The starting design was an 83-residue minibinder against a RelE/ParE family toxin from a Pseudomonadota type II toxin-antitoxin system.

Target: MIFIETPIFTEDVKELLSDEEYAEFQEYLADNPLAGDVIQQTGGLRKVRWSFQGKGKRGSVRIIYYYVTPASQIRLLLIYKKVFKMI

Starting binder: QRIFELFNFLASLRRFLGLIPENPEEQEGKYASYEALEEDGEEFEKALASFVKRIQRYLNGKQREVTVKAWEDFQKFLKRLSQ

The predicted pose of the binder on its target:
Amino acid sequence: MIFIETPIFTEDVKELLSDEEYAEFQEYLADNPLAGDVIQQTGGLRKVRWSFQGKGKRGSVRIIYYYVTPASQIRLLLIYKKVFKMI
Amino acid sequence: QRIFELFNFLASLRRFLGLIPENPEEQEGKYASYEALEEDGEEFEKALASFVKRIQRYLNGKQREVTVKAWEDFQKFLKRLSQ
Repeated sequence: MIFIETPIFTEDVKELLSDEEYAEFQEYLADNPLAGDVIQQTGGLRKVRWSFQGKGKRGSVRIIYYYVTPASQIRLLLIYKKVFKMI
Repeated sequence: QRIFELFNFLASLRRFLGLIPENPEEQEGKYASYEALEEDGEEFEKALASFVKRIQRYLNGKQREVTVKAWEDFQKFLKRLSQ
């Protein structure tokens, strides 16, 4: 499986995930490329939720990506955090 | 429709960034409606706005024009949601 990142994704993933967390996510997505739901009428964009193991649910993120089946590629566009804290 | 404006924006970005093949066929797996993006509300909007601003330096002038237009259309779309 080949991962292709936008420059923005590259910057943001470093802010949101440790290297180990990102590697775990990549392994998960490589094994489960259909895990993200296809968002209708986007031409195949997918959204997947990812929670960090060992940190509880505090670090849940959303990843917007494409899965290009013929090329066995995952194209990572955007990552962002959902706010869970009520403070 | 607000959904067409969002998709035009994403399609423009994908095409200019070379991130999608021409004419992707049917996608396998579970489908979600546009509400999947709306569910994340302001978090998604803020992330996308930041994306649009930061990606500008990686685009040529024509790609920037298309991106700005698509972003403006998307912002109009979001205002309709708040009404």

All structures and outcomes here are a model's predictions, unverified by experiment.

The binder's first helix lay against the target loop around Gln41, and its long connecting loop paired backbones with target Val38. Its second helix ran from target Lys47 and Arg62, across Tyr80 and Leu78, to the helix bearing Ile8, Glu11 and Asp12. Each binder mutant was compared with the template, meaning the best design so far.

## Mutant 1: positions 36 and 54

Tyrosine went in place of Ala36, whose backbone hydrogen-bonded to target Lys47, and isoleucine in place of Arg54, which touched target Ile8 and salt-bridged Glu11 and Asp12. The predicted effect on binding was strongly unfavorable. No reliable pose emerged. Losing both salt bridges was a plausible cause, though the bulky tyrosine could have contributed.

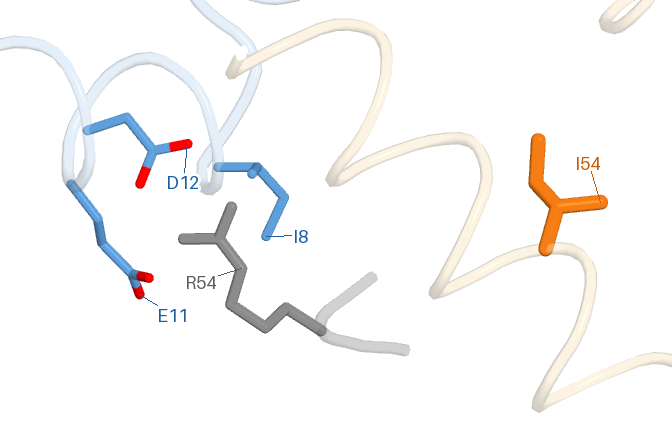
Isoleucine (orange) in place of Arg54 (gray), with target Ile8, Glu11 and Asp12 (blue). Throughout, dashed lines are the polar contacts of just the one model drawn; the description keeps to bonds found in a majority of the models.

## Mutant 2: position 31

Glutamate went in place of Tyr31, a loop residue resting on target Val38 and Gln40. The model flagged little change in affinity. Glutamate still reached target Gln40, suggesting the ring was dispensable.

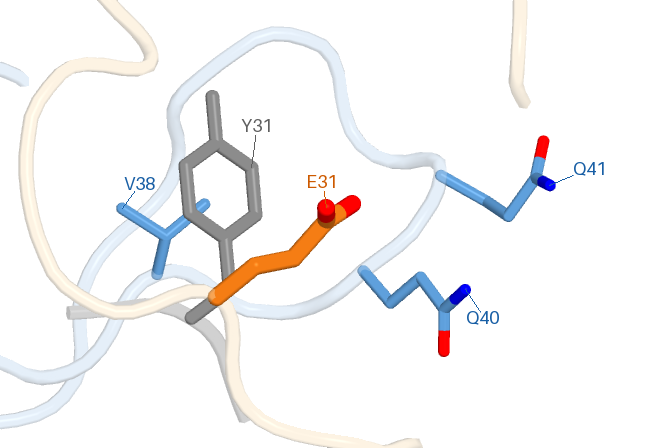
Glutamate in place of Tyr31, with target Val38, Gln40 and Gln41.

## Mutant 3: position 48

Histidine went in place of Leu48, which grazed target Leu78 from the second helix. The binder's predicted grip loosened greatly, and its placement became uncertain. So slight a contact hardly explained this; perhaps the polar ring disturbed the binder's own packing.

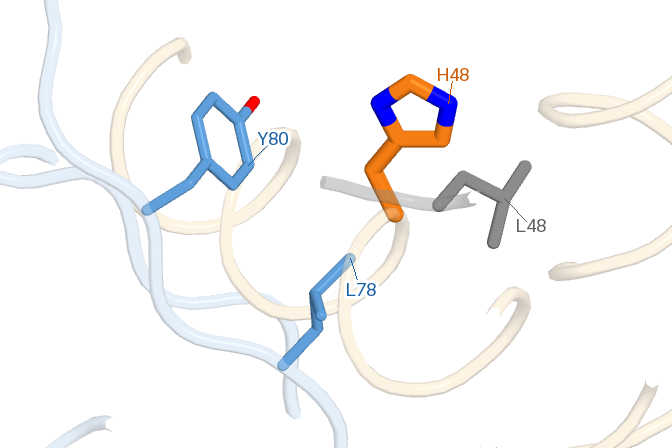
Histidine in place of Leu48, with target Leu78 and Tyr80.

## Mutant 4: positions 4 and 36

This mutant had isoleucine in place of Phe4, which brushed target Gln41 from the first helix, and glutamate in place of Ala36, the backbone partner of target Lys47. The pair was predicted to favor complex formation strongly, and became the template.

Binder Ile4 settled against target Gln41, while binder Phe7 and Leu10 gained contact with target Ile64. Glutamate sat near the like-charged target Asp37. Better seating of the first helix may have explained the gain, but neither mutation was tested alone.

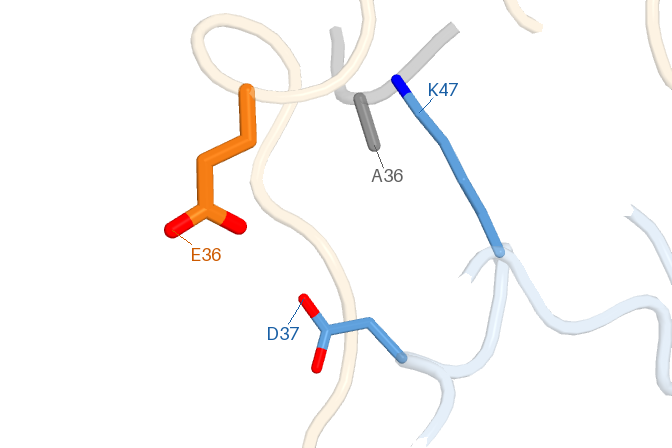
Glutamate in place of Ala36, with target Asp37 and Lys47.

## Mutant 5: positions 36, 39 and 54

The second helix received arginine in place of Glu36, near target Asp37; tyrosine in place of Glu39, whose backbone bonded to target Lys82; and isoleucine in place of Arg54, the partner of target Glu11 and Asp12. For modelled binding, this was highly detrimental. No convincing complex formed. As in mutant 1, suspicion fell on losing Arg54, without proof.

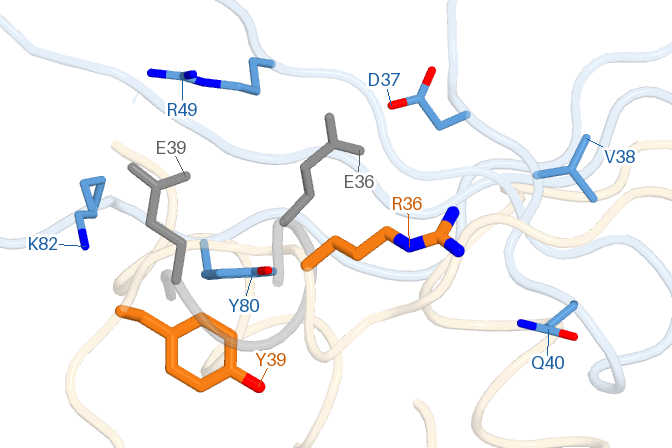
Tyrosine in place of Glu39 and arginine in place of Glu36, with target Asp37, Arg49 and Lys82.

## Mutant 6: position 51

Tryptophan went in place of Phe51, which nestled among target Thr6, Ile8 and Leu78. Predicted affinity fell sharply relative to the template. The model could not place the binder reliably, probably because the larger ring overfilled this mostly hydrophobic patch.

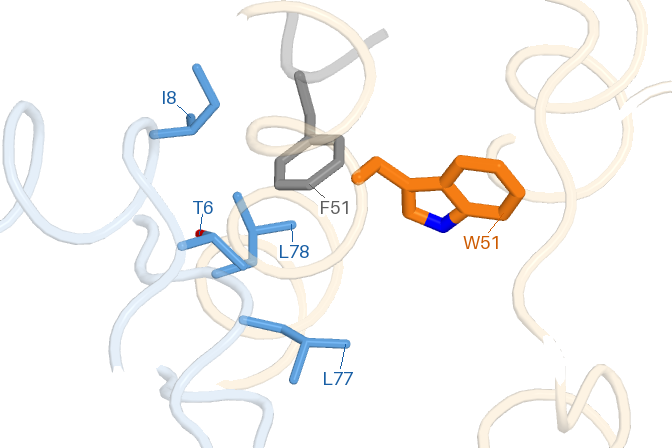
Tryptophan in place of Phe51, with target Thr6, Ile8 and Leu78.

## Mutant 7: position 8

Lysine went in place of Asn8, which hydrogen-bonded to the target's Gln41 backbone and touched Thr42. The binding prediction was favorable, and the mutation joined the template. Lysine lay along target Gln41; its long aliphatic stem and greater helix preference may have outweighed the lost hydrogen bond.

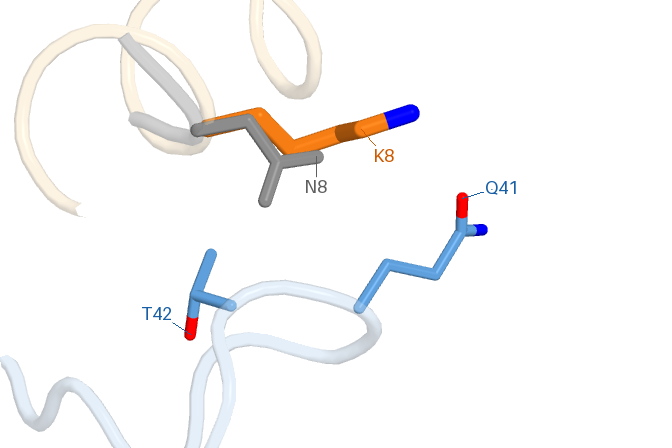
Lysine in place of Asn8, with target Gln41 and Thr42.

## Mutant 8: positions 7, 30 and 57

Tryptophan went in place of Phe7, which contacted target Ile39, Leu45 and Ile64. With it came alanine in place of Lys30 and aspartate in place of Arg57, the salt-bridge partners of target Asp37 and Glu11 respectively. The model flagged a large possible affinity loss. No dependable pose remained, and crowding, lost salt bridges or charge repulsion could each have been responsible.

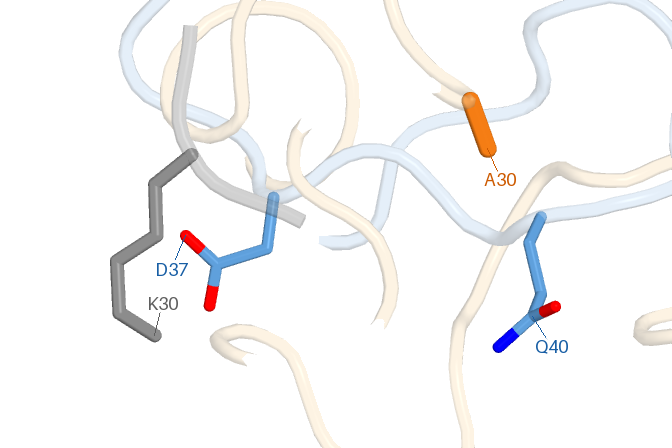
Alanine in place of Lys30, with target Asp37 and Gln40.

## Mutant 9: position 19

The loop took proline in place of Leu19, which leaned on target Leu77. The predicted grip stayed about as it was. Proline only skimmed target Arg75, but binder Leu17 and Pro21 picked up target Thr6 and Val68, possibly compensating.

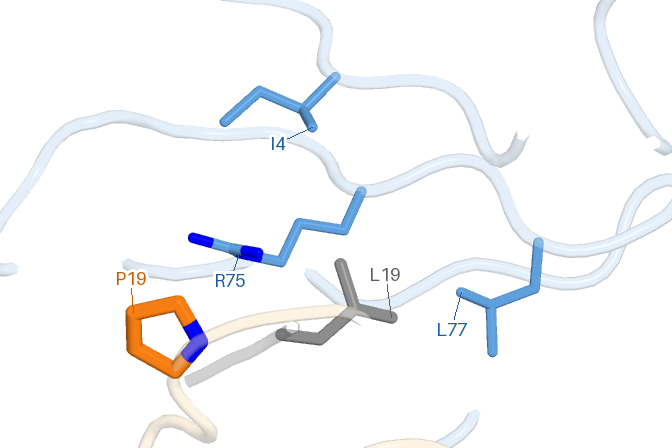
Proline in place of Leu19, with target Ile4, Arg75 and Leu77.

## Mutant 10: position 54

Tyrosine went in place of Arg54, which lay on target Ile8 and bridged Glu11 and Asp12. This was predicted to disfavor complex formation strongly. Tyrosine still touched target Ile8 and hydrogen-bonded to Glu11, but both salt bridges disappeared, along with some contacts elsewhere. This single mutation suggested that the acidic pair needed a positive partner, consistent with mutants 1 and 5.

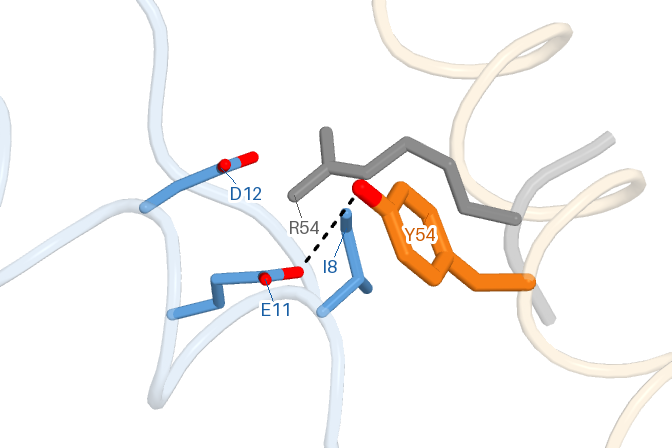
Tyrosine in place of Arg54, with target Ile8, Glu11 and Asp12.

## Mutant 11: position 36

Glutamine went in place of Glu36, which sat near target Asp37 and bonded through its backbone to target Lys47. For computed binding, the mutation was neutral. The backbone bond survived and the like-charge pairing vanished, but binder Lys30 lost its salt bridge to target Asp37, perhaps cancelling any benefit.

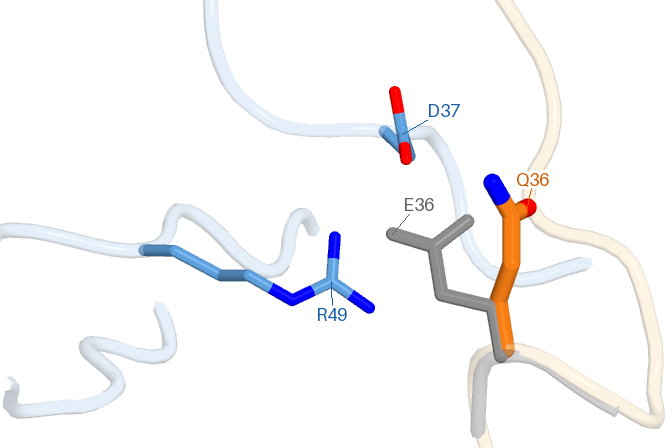
Glutamine in place of Glu36, with target Asp37 and Arg49.

## Mutant 12: positions 22 and 58

Tyrosine went in place of Glu22, a loop residue grazing target Gly43, and phenylalanine in place of Tyr58, which covered target Pro7 and hydrogen-bonded to Glu11. Expected affinity fell steeply. Neither new residue held a lasting target contact. The missing hydroxyl was a reasonable suspect, though the two effects could not be separated.

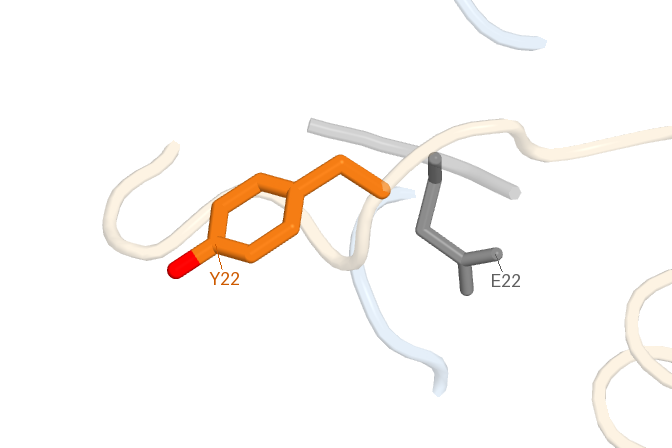
Tyrosine in place of Glu22, with no target residue near enough to show.

## Mutant 13: positions 7, 14 and 57

Tyrosine went in place of Phe7, which touched target Ile39, Leu45 and Ile64; alanine in place of Arg14, which hydrogen-bonded to target Tyr66; and lysine in place of Arg57, which salt-bridged target Glu11. The binding prediction was favorable, making this the template.

Binder Tyr7 kept target Ile39 and Ile64 and added a hydrogen bond to Lys47. Binder Ala14 and Lys57 scarcely reached the target, but binder Arg15 now bonded to the backbone of target Thr42 and Gly43. These new bonds may have repaid the losses, although no mutation could be credited individually.

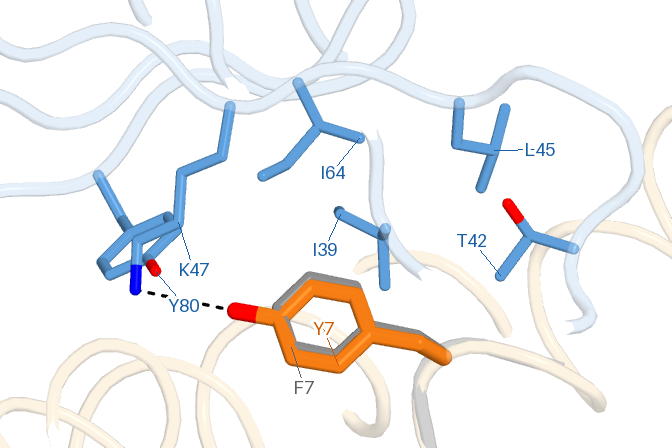
Tyrosine in place of Phe7, with target Ile39, Lys47 and Ile64.

## Mutant 14: positions 10, 25 and 39

This mutant had glutamate in place of Leu10, which rested on target Leu45; aspartate in place of Glu25, which hydrogen-bonded to target Thr69; and serine in place of Glu39, which salt-bridged target Arg49. The model flagged a large possible drop in affinity. None of the replacements held a contact, and binder Tyr7 lost target Lys47 and Ile64. A charge facing hydrophobic surface may have unseated the first helix, though the other mutations could share the blame.

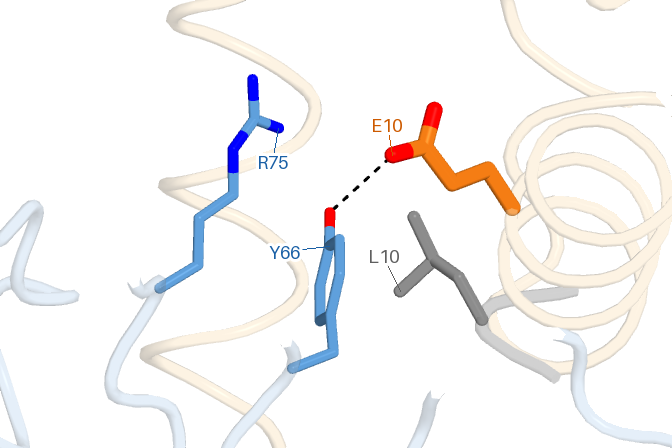
Glutamate in place of Leu10, with target Tyr66 and Arg75.

## Mutant 15: positions 18, 34 and 44

Isoleucine went in place of Gly18, which brushed target Arg75; isoleucine in place of Tyr34, which hydrogen-bonded to target Gln40; and tyrosine in place of Phe44, which pressed against target Leu78 and Tyr80. The modelled grip loosened drastically, leaving no trustworthy pose. Loop strain, a lost hydrogen bond and a buried hydroxyl were all possible causes.

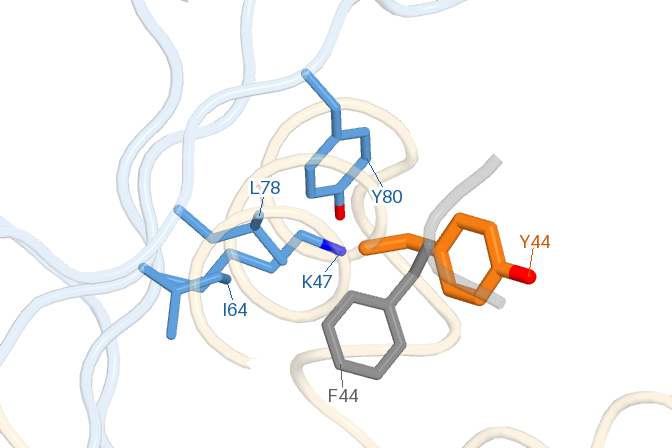
Tyrosine in place of Phe44, with target Ile64, Leu78 and Tyr80.

## Mutant 16: positions 12, 19 and 67

Alanine went in place of Ser12 and valine in place of Thr67, both off the interface. Tyrosine went in place of Leu19, which touched target Thr6 and bonded through its backbone to target Arg75. Complex formation was predicted to be essentially unaffected. Tyrosine added target Ile4 and Leu77, but neighboring loop residues shed contacts, apparently an even trade.

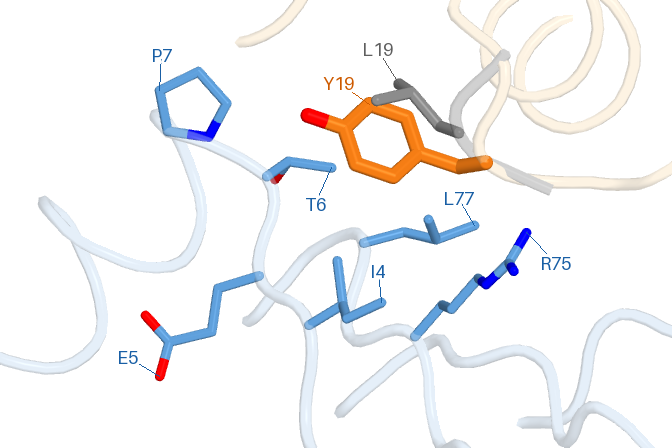
Tyrosine in place of Leu19, with target Ile4, Thr6, Arg75 and Leu77.

## Mutant 17: positions 36 and 78

Serine went in place of Glu36, near target Asp37, and isoleucine in place of binder Leu78, a third-helix residue off the interface. For predicted binding, the pair was neutral. Serine's backbone bonded to target Arg49. As with glutamine, removing this charge seemed to matter little.

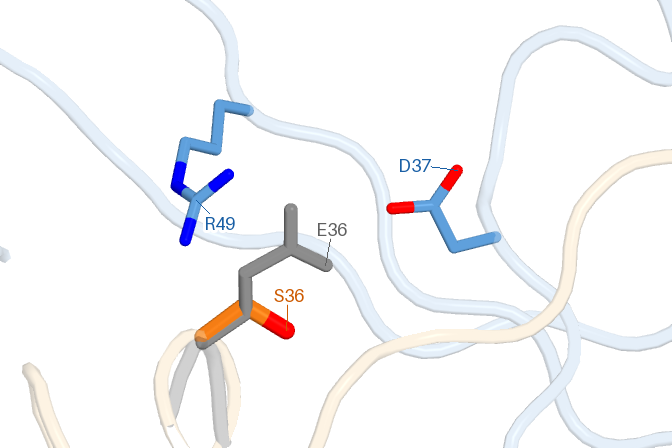
Serine in place of Glu36, with target Asp37 and Arg49.

## Mutant 18: position 25

Asparagine went in place of Glu25, the loop's hydrogen-bond partner for target Thr69. Computed affinity stayed level. Asparagine bonded to target Gly43, Tyr66 and Tyr67, while binder Gln27 lost its bond to target Arg46, suggesting the loop had rearranged without net benefit.

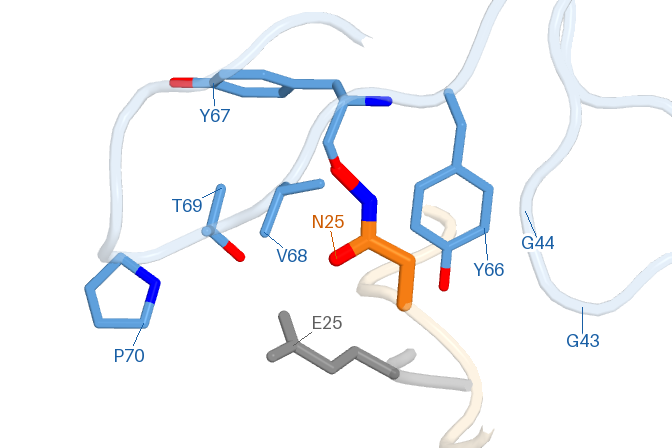
Asparagine in place of Glu25, with target Gly43, Tyr66, Tyr67 and Thr69.

## What the predictions favored

Mutant 13 was best overall, with predicted binding far better than the start. It carried Ile4, Tyr7, Lys8, Ala14, Glu36 and Lys57.

Final binder: QRIIELYKFLASLARFLGLIPENPEEQEGKYASYEELEEDGEEFEKALASFVKRIQKYLNGKQREVTVKAWEDFQKFLKRLSQ

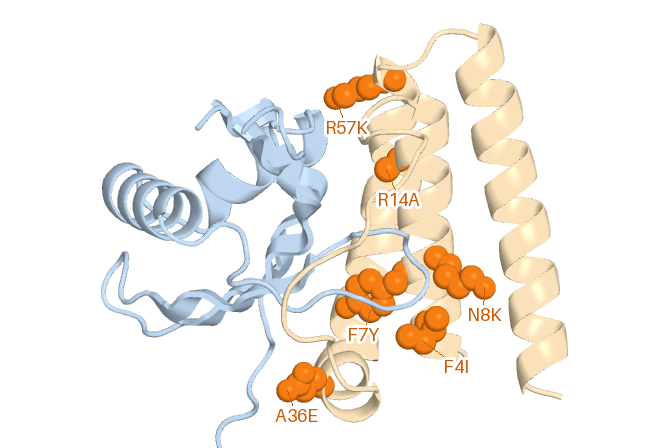
The final complex, with the target pale blue, the binder pale orange and side chains differing from the start as orange spheres.

The predictions favored hydrophobic packing bordered by matched polar groups. On the binder's first helix, that meant Ile4 and Lys8 along target Gln41, Tyr7 between target Ile39, Ile64 and Lys47, and nonpolar Leu10 against target Leu45. On the second, it meant Phe44 and Phe51 over target Leu78, acidic Asp40 facing target Lys47 and Arg62, and positive Arg54 facing target Glu11 and Asp12, with binder Tyr58 hydrogen-bonding alongside.

Binder positions 19, 25, 31 and 36 accepted some substitutions without predicted gain. The clearest things to avoid were a larger ring at 51, histidine at 48 and loss of the positive charge at 54. A charge at 10 and removal of the hydroxyl at 58 also looked risky, though both were tested only alongside other mutations.